The target is an OmpR/PhoB-type domain-containing protein from a bacterium.
Target sequence: MLEISLHRPDRIIFEGKEVKVTTIGFSLLYLLAQHRGQVVSYKDILKKLWKDEDVAIYTQINYHICRIRKDISKAINNKSRYVKKIRIIFKTVPGRGLMLDIKEKELETNF
Starting binder, a nanobody numbered sequentially from its first residue: QVQLVESGGGLVQPGRSLRLSCAASGYTGSILVMAWYRQAPGKQRELVASIFLGGWTIYADSVKGRFTISRDNGKNTVYLQMNSLKPEDTAVYYCNVNFGDYWGQGTQVTVSS
Everything reported here, structures and binding effects alike, is computed; nothing has been measured.

Problem: Give me a call on Leu32→Lys/Tyr59→Val/Asn98→Asp, made together on the starting nanobody: keep, cut, or indifferent?

Solution: Cut; binding is predicted to worsen. In the parent, Leu32 (CDR1) lies against the target's Ile24, Leu49 and Trp50, and Asn98 (CDR3) touches Thr23 and hydrogen-bonds to it through its backbone. Tyr59 (CDR2) has no lasting contact. The model cannot place the triple variant reliably, so its new contacts are unknown. A charged lysine probably suits that greasy patch poorly, but the three substitutions came together and none can be blamed alone. The parent stays.

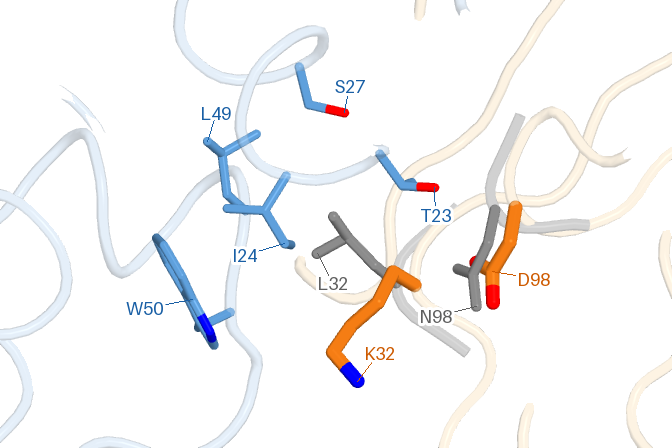
Close-up of Leu32→Lys and Asn98→Asp, with old side chains in gray, new ones in orange, and the target's Thr23, Ile24, Ser27, Leu49 and Trp50 in blue. Dashes in these pictures mark polar contacts in a single prediction; the description keeps to bonds found in a majority of the models.

Problem: Indicate whether Phe52→Leu, in CDR2, raises, lowers, or preserves binding to the target.

Solution: It lowers it, and by a large margin in the prediction. The parent's Phe52 rests on the target's Ser27 and Leu49. With leucine there, the model no longer settles on a dependable placement, so no replacement contacts can be described. Leucine is still hydrophobic but has no aromatic ring, which suggests that greasiness alone is not enough here. The parent keeps Phe52.

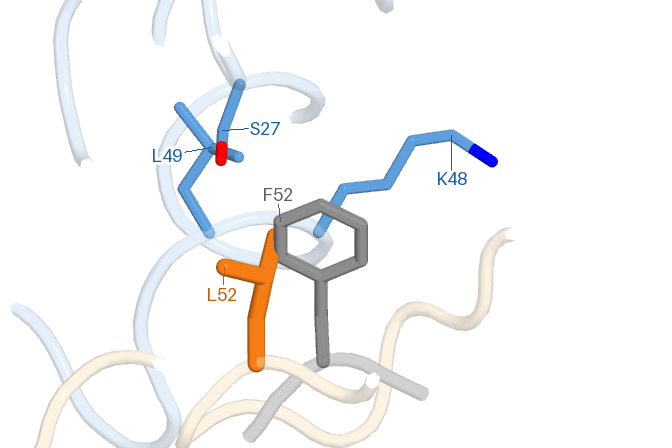
Close-up of Phe52→Leu beside the target's Ser27, Lys48 and Leu49.

Problem: Hey, Phe52→Tyr: good idea or bad idea for binding?

Solution: Good idea; predicted affinity rises sharply. Tyr52 still covers the target's Ser27 and Leu49, as Phe52 did, and adds a hydrogen bond to Ser27. Next to it, the binder's Gly54 gains a backbone-to-backbone hydrogen bond with the target's Leu49. The likely reason is that tyrosine keeps the ring and adds a hydroxyl that can meet a polar neighbor. This candidate becomes the parent.

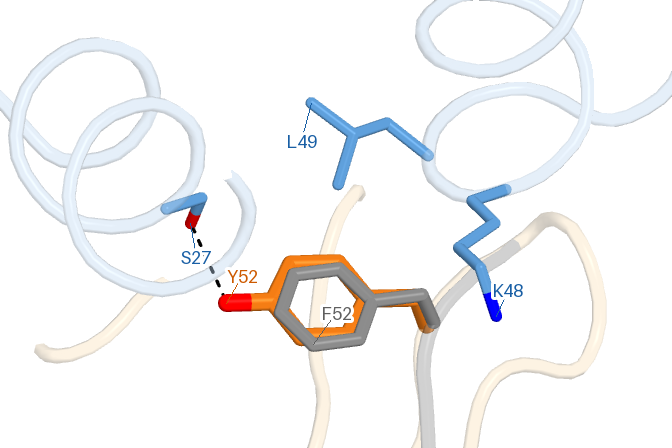
Close-up of Phe52→Tyr beside the target's Ser27, Lys48 and Leu49.

Problem: Sort Phe99→Met, in CDR3, into one of three bins: stronger binder, weaker binder, or no change.

Solution: No change, or close to it, is the prediction. Phe99 sits against the target's Pro9 and Phe26. Met99 touches both and reaches Thr23 as well. Methionine is also large and hydrophobic, which may be why it stands in for phenylalanine in this setting. With no gain to show, the substitution is not carried forward, and the parent keeps Phe99.

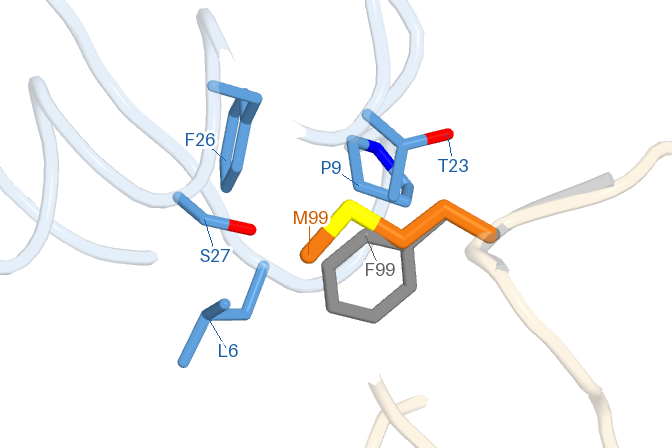
Close-up of Phe99→Met near the target's Leu6, Pro9, Thr23, Phe26 and Ser27.

Problem: Give me a call on Phe99→Val: keep, cut, or indifferent?

Solution: Cut; binding is expected to weaken. Val99 still meets the target's Pro9 and picks up Thr23, but the contact with Phe26 disappears. The binder's Asn98 gains some packing on Thr23, which evidently does not make up the difference. Valine is much smaller than phenylalanine, so it probably covers too little of this hydrophobic patch. The parent is unchanged.

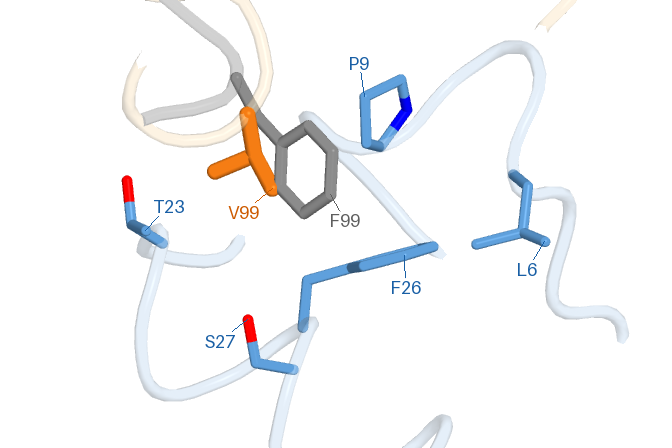
Close-up of Phe99→Val near the target's Leu6, Pro9, Thr23, Phe26 and Ser27.

Problem: Indicate whether Tyr52→Asn, at the CDR2 position now held by tyrosine, raises, lowers, or preserves binding to the target.

Solution: It lowers it, with a large predicted loss. Tyr52 has both a hydrogen bond to the target's Ser27 and packing on Ser27 and Leu49. The asparagine variant gets no trustworthy placement, so what it touches is unknown. Asparagine is polar but has no ring, and the loss of aromatic surface is a plausible cause. Tyr52 remains in the parent.

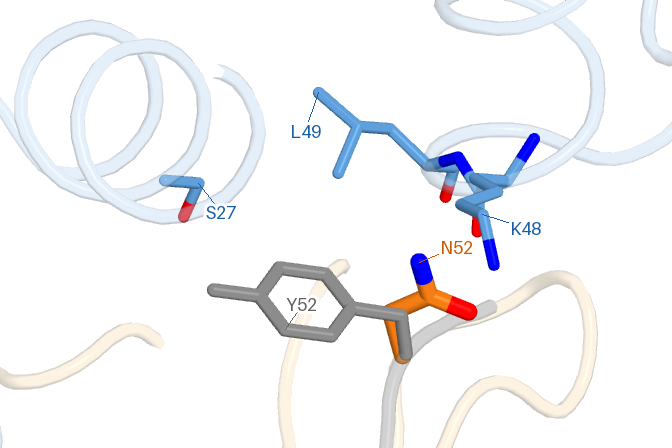
Close-up of Tyr52→Asn, laid onto the earlier design's pose, beside the target's Ser27, Lys48 and Leu49.

Problem: Hey, Gly55→Ser, a little further along CDR2: good idea or bad idea for binding?

Solution: Good idea; predicted binding improves. Gly55 makes only slight contact with the target's Lys48. Ser55 forms backbone-to-backbone hydrogen bonds with Lys47 and Lys48, and its side chain bonds to the backbone of Lys47. Elsewhere on the binder, Trp56 gains a backbone hydrogen bond with Lys48, and Asn98 packs on Thr23. Serine's small polar side chain offers a hydrogen-bonding group that glycine lacks, a likely part of the gain. This candidate is the new parent.

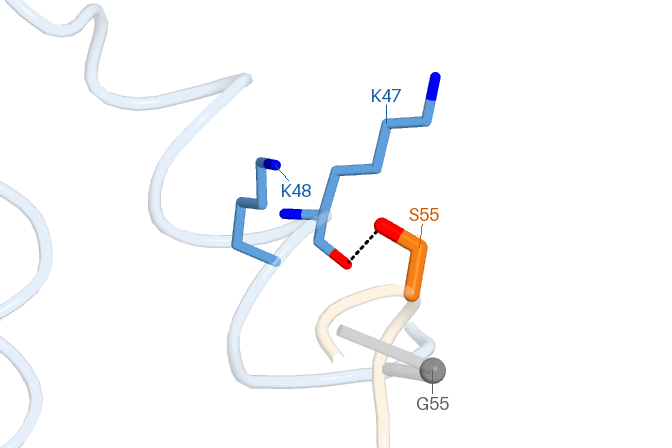
Close-up of Gly55→Ser beside the target's Lys47 and Lys48.

Problem: Sort Phe99→Met, tried again now that the parent carries Ser55, into one of three bins: stronger binder, weaker binder, or no change.

Solution: Weaker binder, by the prediction. Met99 again touches the target's Pro9, Thr23 and Phe26, just as it did before Ser55 arrived. This time other binder residues lose ground: Ile58 no longer packs on Leu6, nor Asn98 on Thr23. Those losses may explain why the same swap now costs something, though the contacts at position 99 itself do not. The parent keeps Phe99.

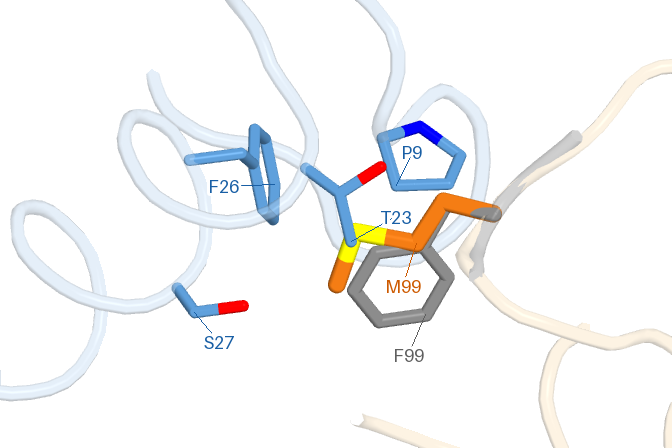
Close-up of Phe99→Met near the target's Pro9, Thr23, Phe26 and Ser27.

Problem: Give me a call on Tyr52→Leu/Ser55→Gln/Trp56→Glu, three CDR2 substitutions at once: keep, cut, or indifferent?

Solution: Cut; binding is predicted to fall steeply. The parent's Tyr52 engages the target's Ser27 and Leu49, Ser55 bonds with Lys47 and Lys48, and Trp56 covers Tyr30, Leu31, Lys48 and Leu49 while its backbone bonds to Lys48. The variant has no reliable modelled placement. Trading tryptophan for glutamate gives up a broad aromatic surface, which probably hurts, but the trial cannot divide the damage among the three. The parent stands.

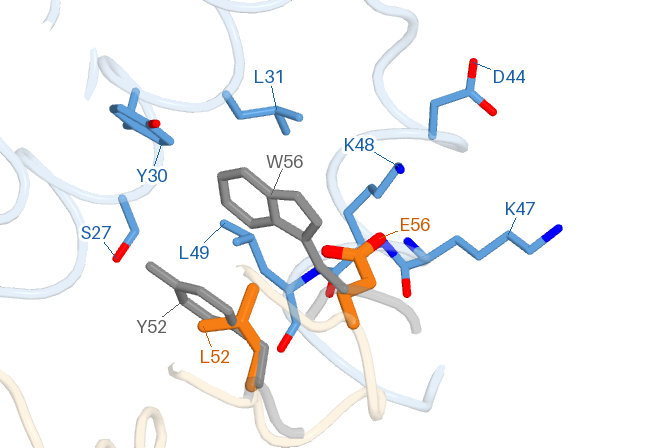
Close-up of Trp56→Glu and Tyr52→Leu, laid onto the earlier design's pose, near the target's Ser27, Tyr30, Leu31, Asp44, Lys47, Lys48 and Leu49.

Problem: Indicate whether Leu32→Phe/Ile58→Leu/Asn98→Asp, spread over all three CDRs, raises, lowers, or preserves binding to the target.

Solution: It raises it, according to the prediction. Phe32 keeps Leu32's contacts with the target's Ile24, Leu49 and Trp50 and adds Thr23 and Ser27. Leu58 holds on to Tyr30 but gives up Leu6. Asp98 keeps its backbone hydrogen bond to Thr23 without the packing. Elsewhere, the binder's Leu53 gains a backbone bond with Leu49 and Phe99 reaches Leu6, while Tyr37, Glu46 and Leu47 lose contacts with Leu6 or His7. Phenylalanine's larger surface may help, but the credit belongs to the trio. This candidate becomes the parent.

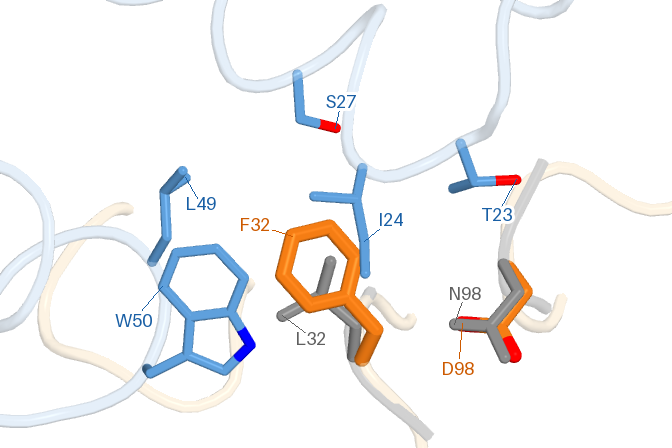
Close-up of Leu32→Phe and Asn98→Asp near the target's Thr23, Ile24, Ser27, Leu49 and Trp50.

Problem: Hey, Ser55→Trp: good idea or bad idea for binding?

Solution: Bad idea; predicted binding drops a long way. Ser55's hydrogen bonds with the target's Lys47 and Lys48 all vanish, and Trp55 merely grazes Lys48. The neighboring Trp56 loses its backbone bond to Lys48, and Phe99 its contact with Leu6. Leu47 and Leu58 pick up contacts with His7 and Leu6, without rescuing the result. Tryptophan is probably too bulky for a spot where a small residue fits closely. The parent keeps Ser55.

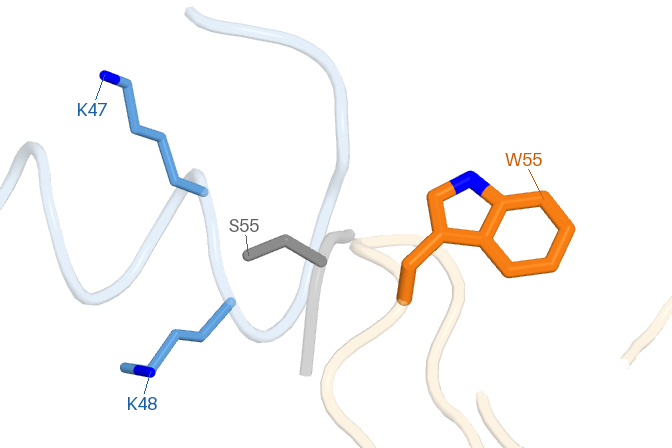
Close-up of Ser55→Trp beside the target's Lys47 and Lys48.

Problem: Sort Phe99→Ile into one of three bins: stronger binder, weaker binder, or no change.

Solution: Weaker binder is the prediction. In the current parent, Phe99 packs on the target's Leu6 and Pro9. Ile99 keeps Pro9 and gains Thr23 but lets go of Leu6, and the binder's Leu53 loses its backbone hydrogen bond with Leu49. Isoleucine is hydrophobic but smaller than phenylalanine and not aromatic, so it likely covers less, much as valine seemed to. Phe99 stays in the parent.

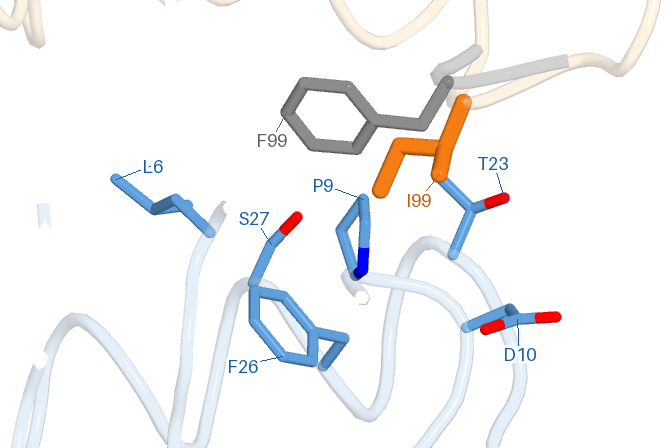
Close-up of Phe99→Ile near the target's Leu6, Pro9, Asp10, Thr23, Phe26 and Ser27.

Problem: Give me a call on Trp56→Tyr, one aromatic for another in CDR2: keep, cut, or indifferent?

Solution: Cut; a large loss of binding is predicted. Tyr56 still covers the target's Leu31, Lys48 and Leu49 and keeps the backbone bond to Lys48, but it no longer touches Tyr30. Around it, Ser55 loses its side-chain bond to the backbone of Lys47, and both Leu47 and Ala60 come away from Phe111. The smaller ring probably cannot fill tryptophan's place. New contacts from Leu47 to His7 and Leu58 to Leu6 do not compensate. The parent is unchanged.

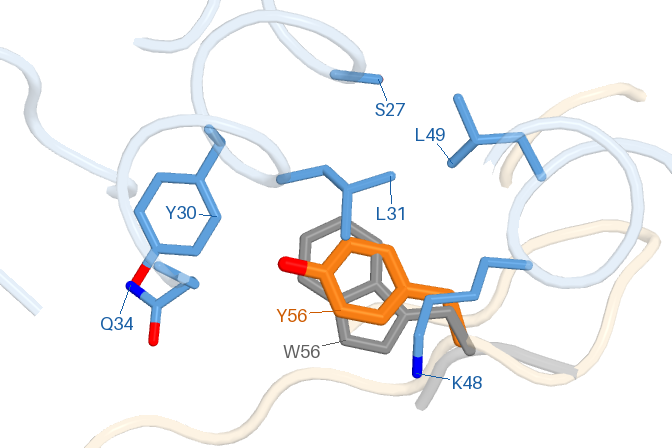
Close-up of Trp56→Tyr near the target's Ser27, Tyr30, Leu31, Gln34, Lys48 and Leu49.

Problem: Indicate whether Leu58→Phe/Tyr59→His/Asp98→Asn raises, lowers, or preserves binding to the target.

Solution: It lowers it, and the predicted drop is large. Phe58 actually touches more of the target than Leu58, adding Leu6 and Phe111 to Tyr30. His59 has no lasting contact, where Tyr59 just brushed Phe111, and Asn98 keeps the backbone bond to Thr23. The binder's Leu53 loses its backbone bond with Leu49. These changes do not clearly account for so large a fall, and the trial cannot say which substitution drives it. The parent stays.

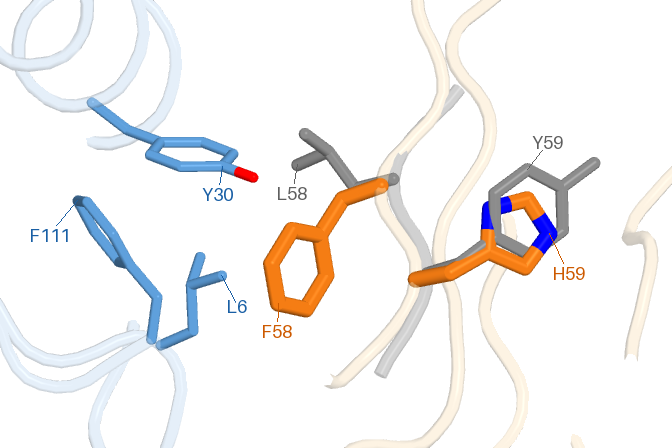
Close-up of Leu58→Phe and Tyr59→His near the target's Leu6, Tyr30 and Phe111.

Problem: Hey, Trp56→Val: good idea or bad idea for binding?

Solution: Bad idea; binding is predicted to drop heavily. Trp56 spans the target's Tyr30, Leu31, Lys48 and Leu49. With valine the model finds no placement it can stand behind, so the remaining contacts are unknown. Valine is hydrophobic but far smaller and not aromatic, and the lost surface is the likely problem. Trp56 stays in the parent.

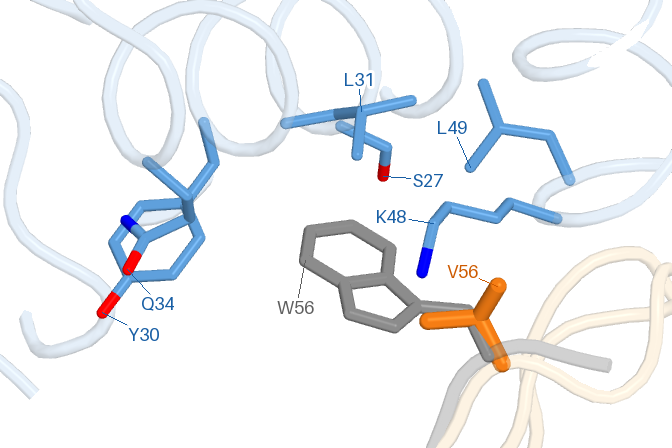
Close-up of Trp56→Val, laid onto the earlier design's pose, near the target's Ser27, Tyr30, Leu31, Gln34, Lys48 and Leu49.

Problem: Sort Val33→Leu/Ser55→Lys/Leu58→Glu into one of three bins: stronger binder, weaker binder, or no change.

Solution: Weaker binder, and much weaker by the prediction. Val33 (CDR1) only brushes the target's Thr23, whereas Ser55 bonds with Lys47 and Lys48 and Leu58 packs on Tyr30. The variant's placement is too uncertain to read contacts from. Putting a lysine beside two target lysines invites repulsion between like charges, a possible contributor, but the three substitutions are not separated. The parent holds.

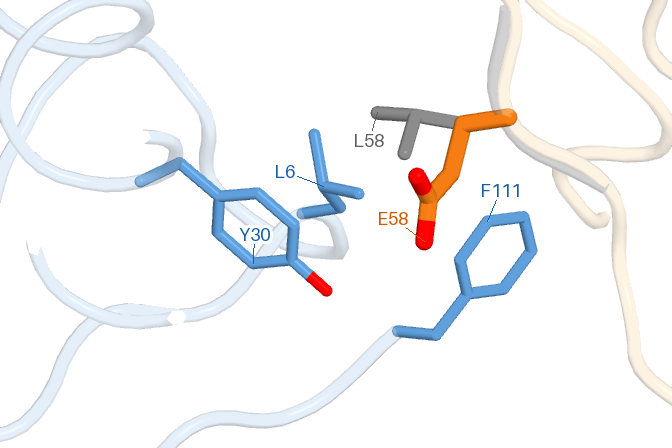
Close-up of Leu58→Glu, laid onto the earlier design's pose, near the target's Leu6, Tyr30 and Phe111.

Problem: Give me a call on Gly54→Ala, the addition of a single methyl group in CDR2: keep, cut, or indifferent?

Solution: Cut; binding is predicted to suffer badly. Gly54 shares a backbone-to-backbone hydrogen bond with the target's Leu49. Ala54 loses it and packs on Trp50 instead. Its neighbors slip too: Leu53 loses its own backbone bond with Leu49 and its packing on Trp50, and Ser55 its backbone bond with Lys47. Leu47 gains one to His7. Even a small side chain seems to be too much where the two backbones meet. The parent keeps Gly54.

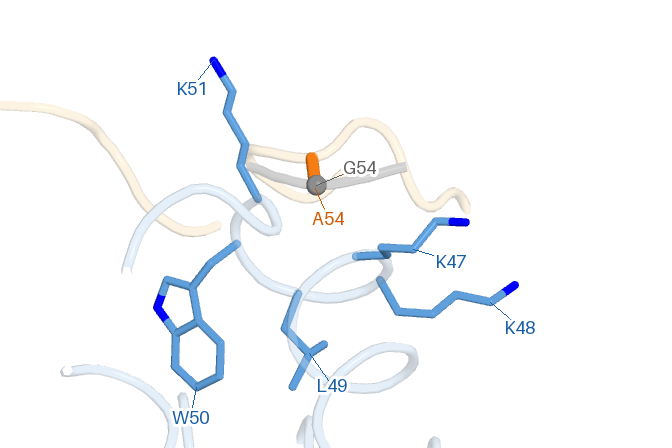
Close-up of Gly54→Ala near the target's Lys47, Lys48, Leu49, Trp50 and Lys51.

Problem: Indicate whether Leu58→Thr raises, lowers, or preserves binding to the target.

Solution: It lowers it, in the prediction, though less drastically than many losing substitutions. Thr58 still packs on the target's Tyr30, as Leu58 does, while the binder's Ala60 loses its contact with Phe111. Threonine is smaller and more polar than leucine, so it probably makes a poorer hydrophobic partner. Leu58 remains in the parent.

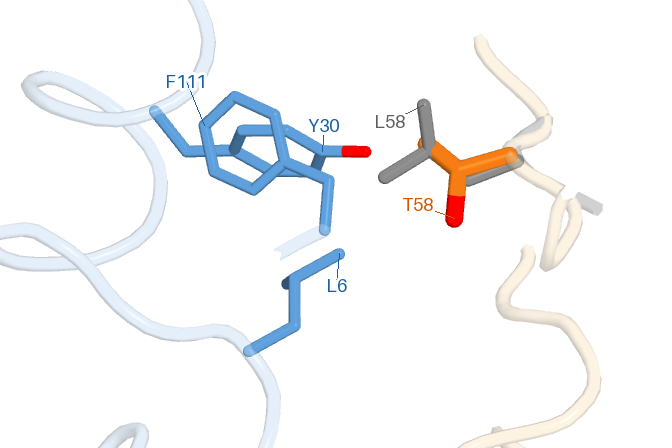
Close-up of Leu58→Thr near the target's Leu6, Tyr30 and Phe111.

Problem: Hey, Leu58→Phe, this time on its own: good idea or bad idea for binding?

Solution: Bad idea; predicted binding falls far. Phe58 again reaches the target's Leu6 and Phe111 as well as Tyr30. Yet Leu47 loses Phe111 and Phe99 loses Leu6, so the larger ring may be crowding out its neighbors. This single substitution is enough for a large loss, which makes it a sufficient explanation for the earlier triple containing it. The parent is kept.

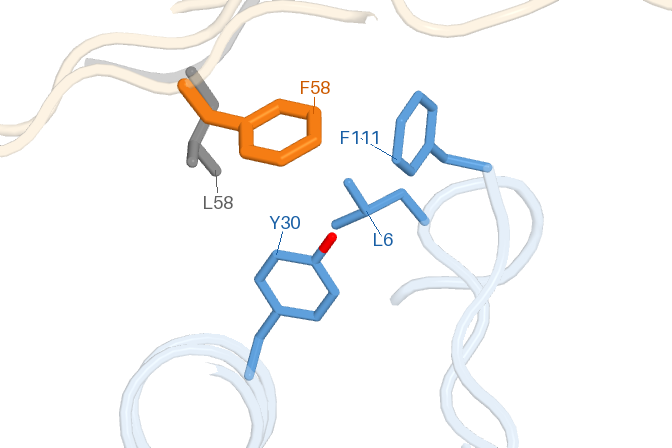
Close-up of Leu58→Phe near the target's Leu6, Tyr30 and Phe111.

Problem: Which design stands at the end, and how does it differ from the start?

Solution: The last parent is the overall best, predicted to bind far better than the starting nanobody. It carries Leu32→Phe/Phe52→Tyr/Gly55→Ser/Ile58→Leu/Asn98→Asp.
Final sequence: QVQLVESGGGLVQPGRSLRLSCAASGYTGSIFVMAWYRQAPGKQRELVASIYLGSWTLYADSVKGRFTISRDNGKNTVYLQMNSLKPEDTAVYYCNVDFGDYWGQGTQVTVSS

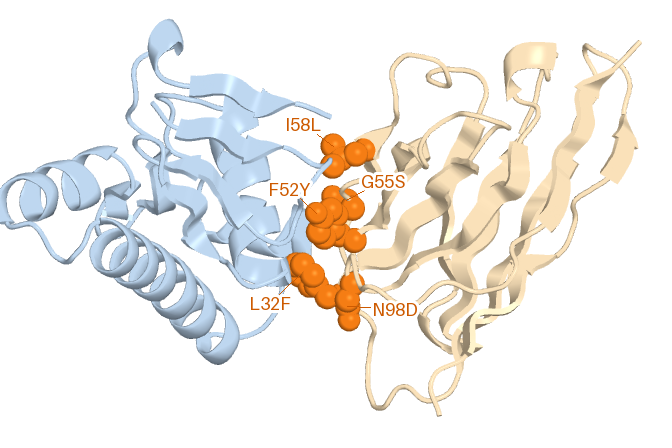
The whole final complex, target in pale blue and binder in pale orange, with the side chains that differ from the start as orange spheres.

Problem: What does this target want from a binder?

Solution: The predictions favor a CDR2 that lies closely along the target's Ser27, Tyr30, Leu31 and Lys47 to Trp50. Position 52 wants an aromatic ring, best with a hydroxyl to meet Ser27; leucine and asparagine each fail there. Position 54 wants glycine, and position 55 a small polar serine rather than bulky tryptophan. Position 56 wants tryptophan itself, since even tyrosine falls well short. Position 58 favors a mid-sized aliphatic side chain: threonine is worse, and phenylalanine much worse despite touching more.

Outside CDR2, position 99 favors phenylalanine against the patch around Leu6 and Pro9. Methionine matches it in one parent but not in a later one, and valine and isoleucine lose. Phenylalanine at 32 and aspartate at 98 arrived in a winning trio, so their separate worth is unproven. Charged residues at 32, 55, 56 and 58 appear only in losing combinations, which is reason for caution, not proof. The broader lesson is to avoid judging a substitution by its own contacts alone: a larger side chain can gain some and still cost the binder more around it.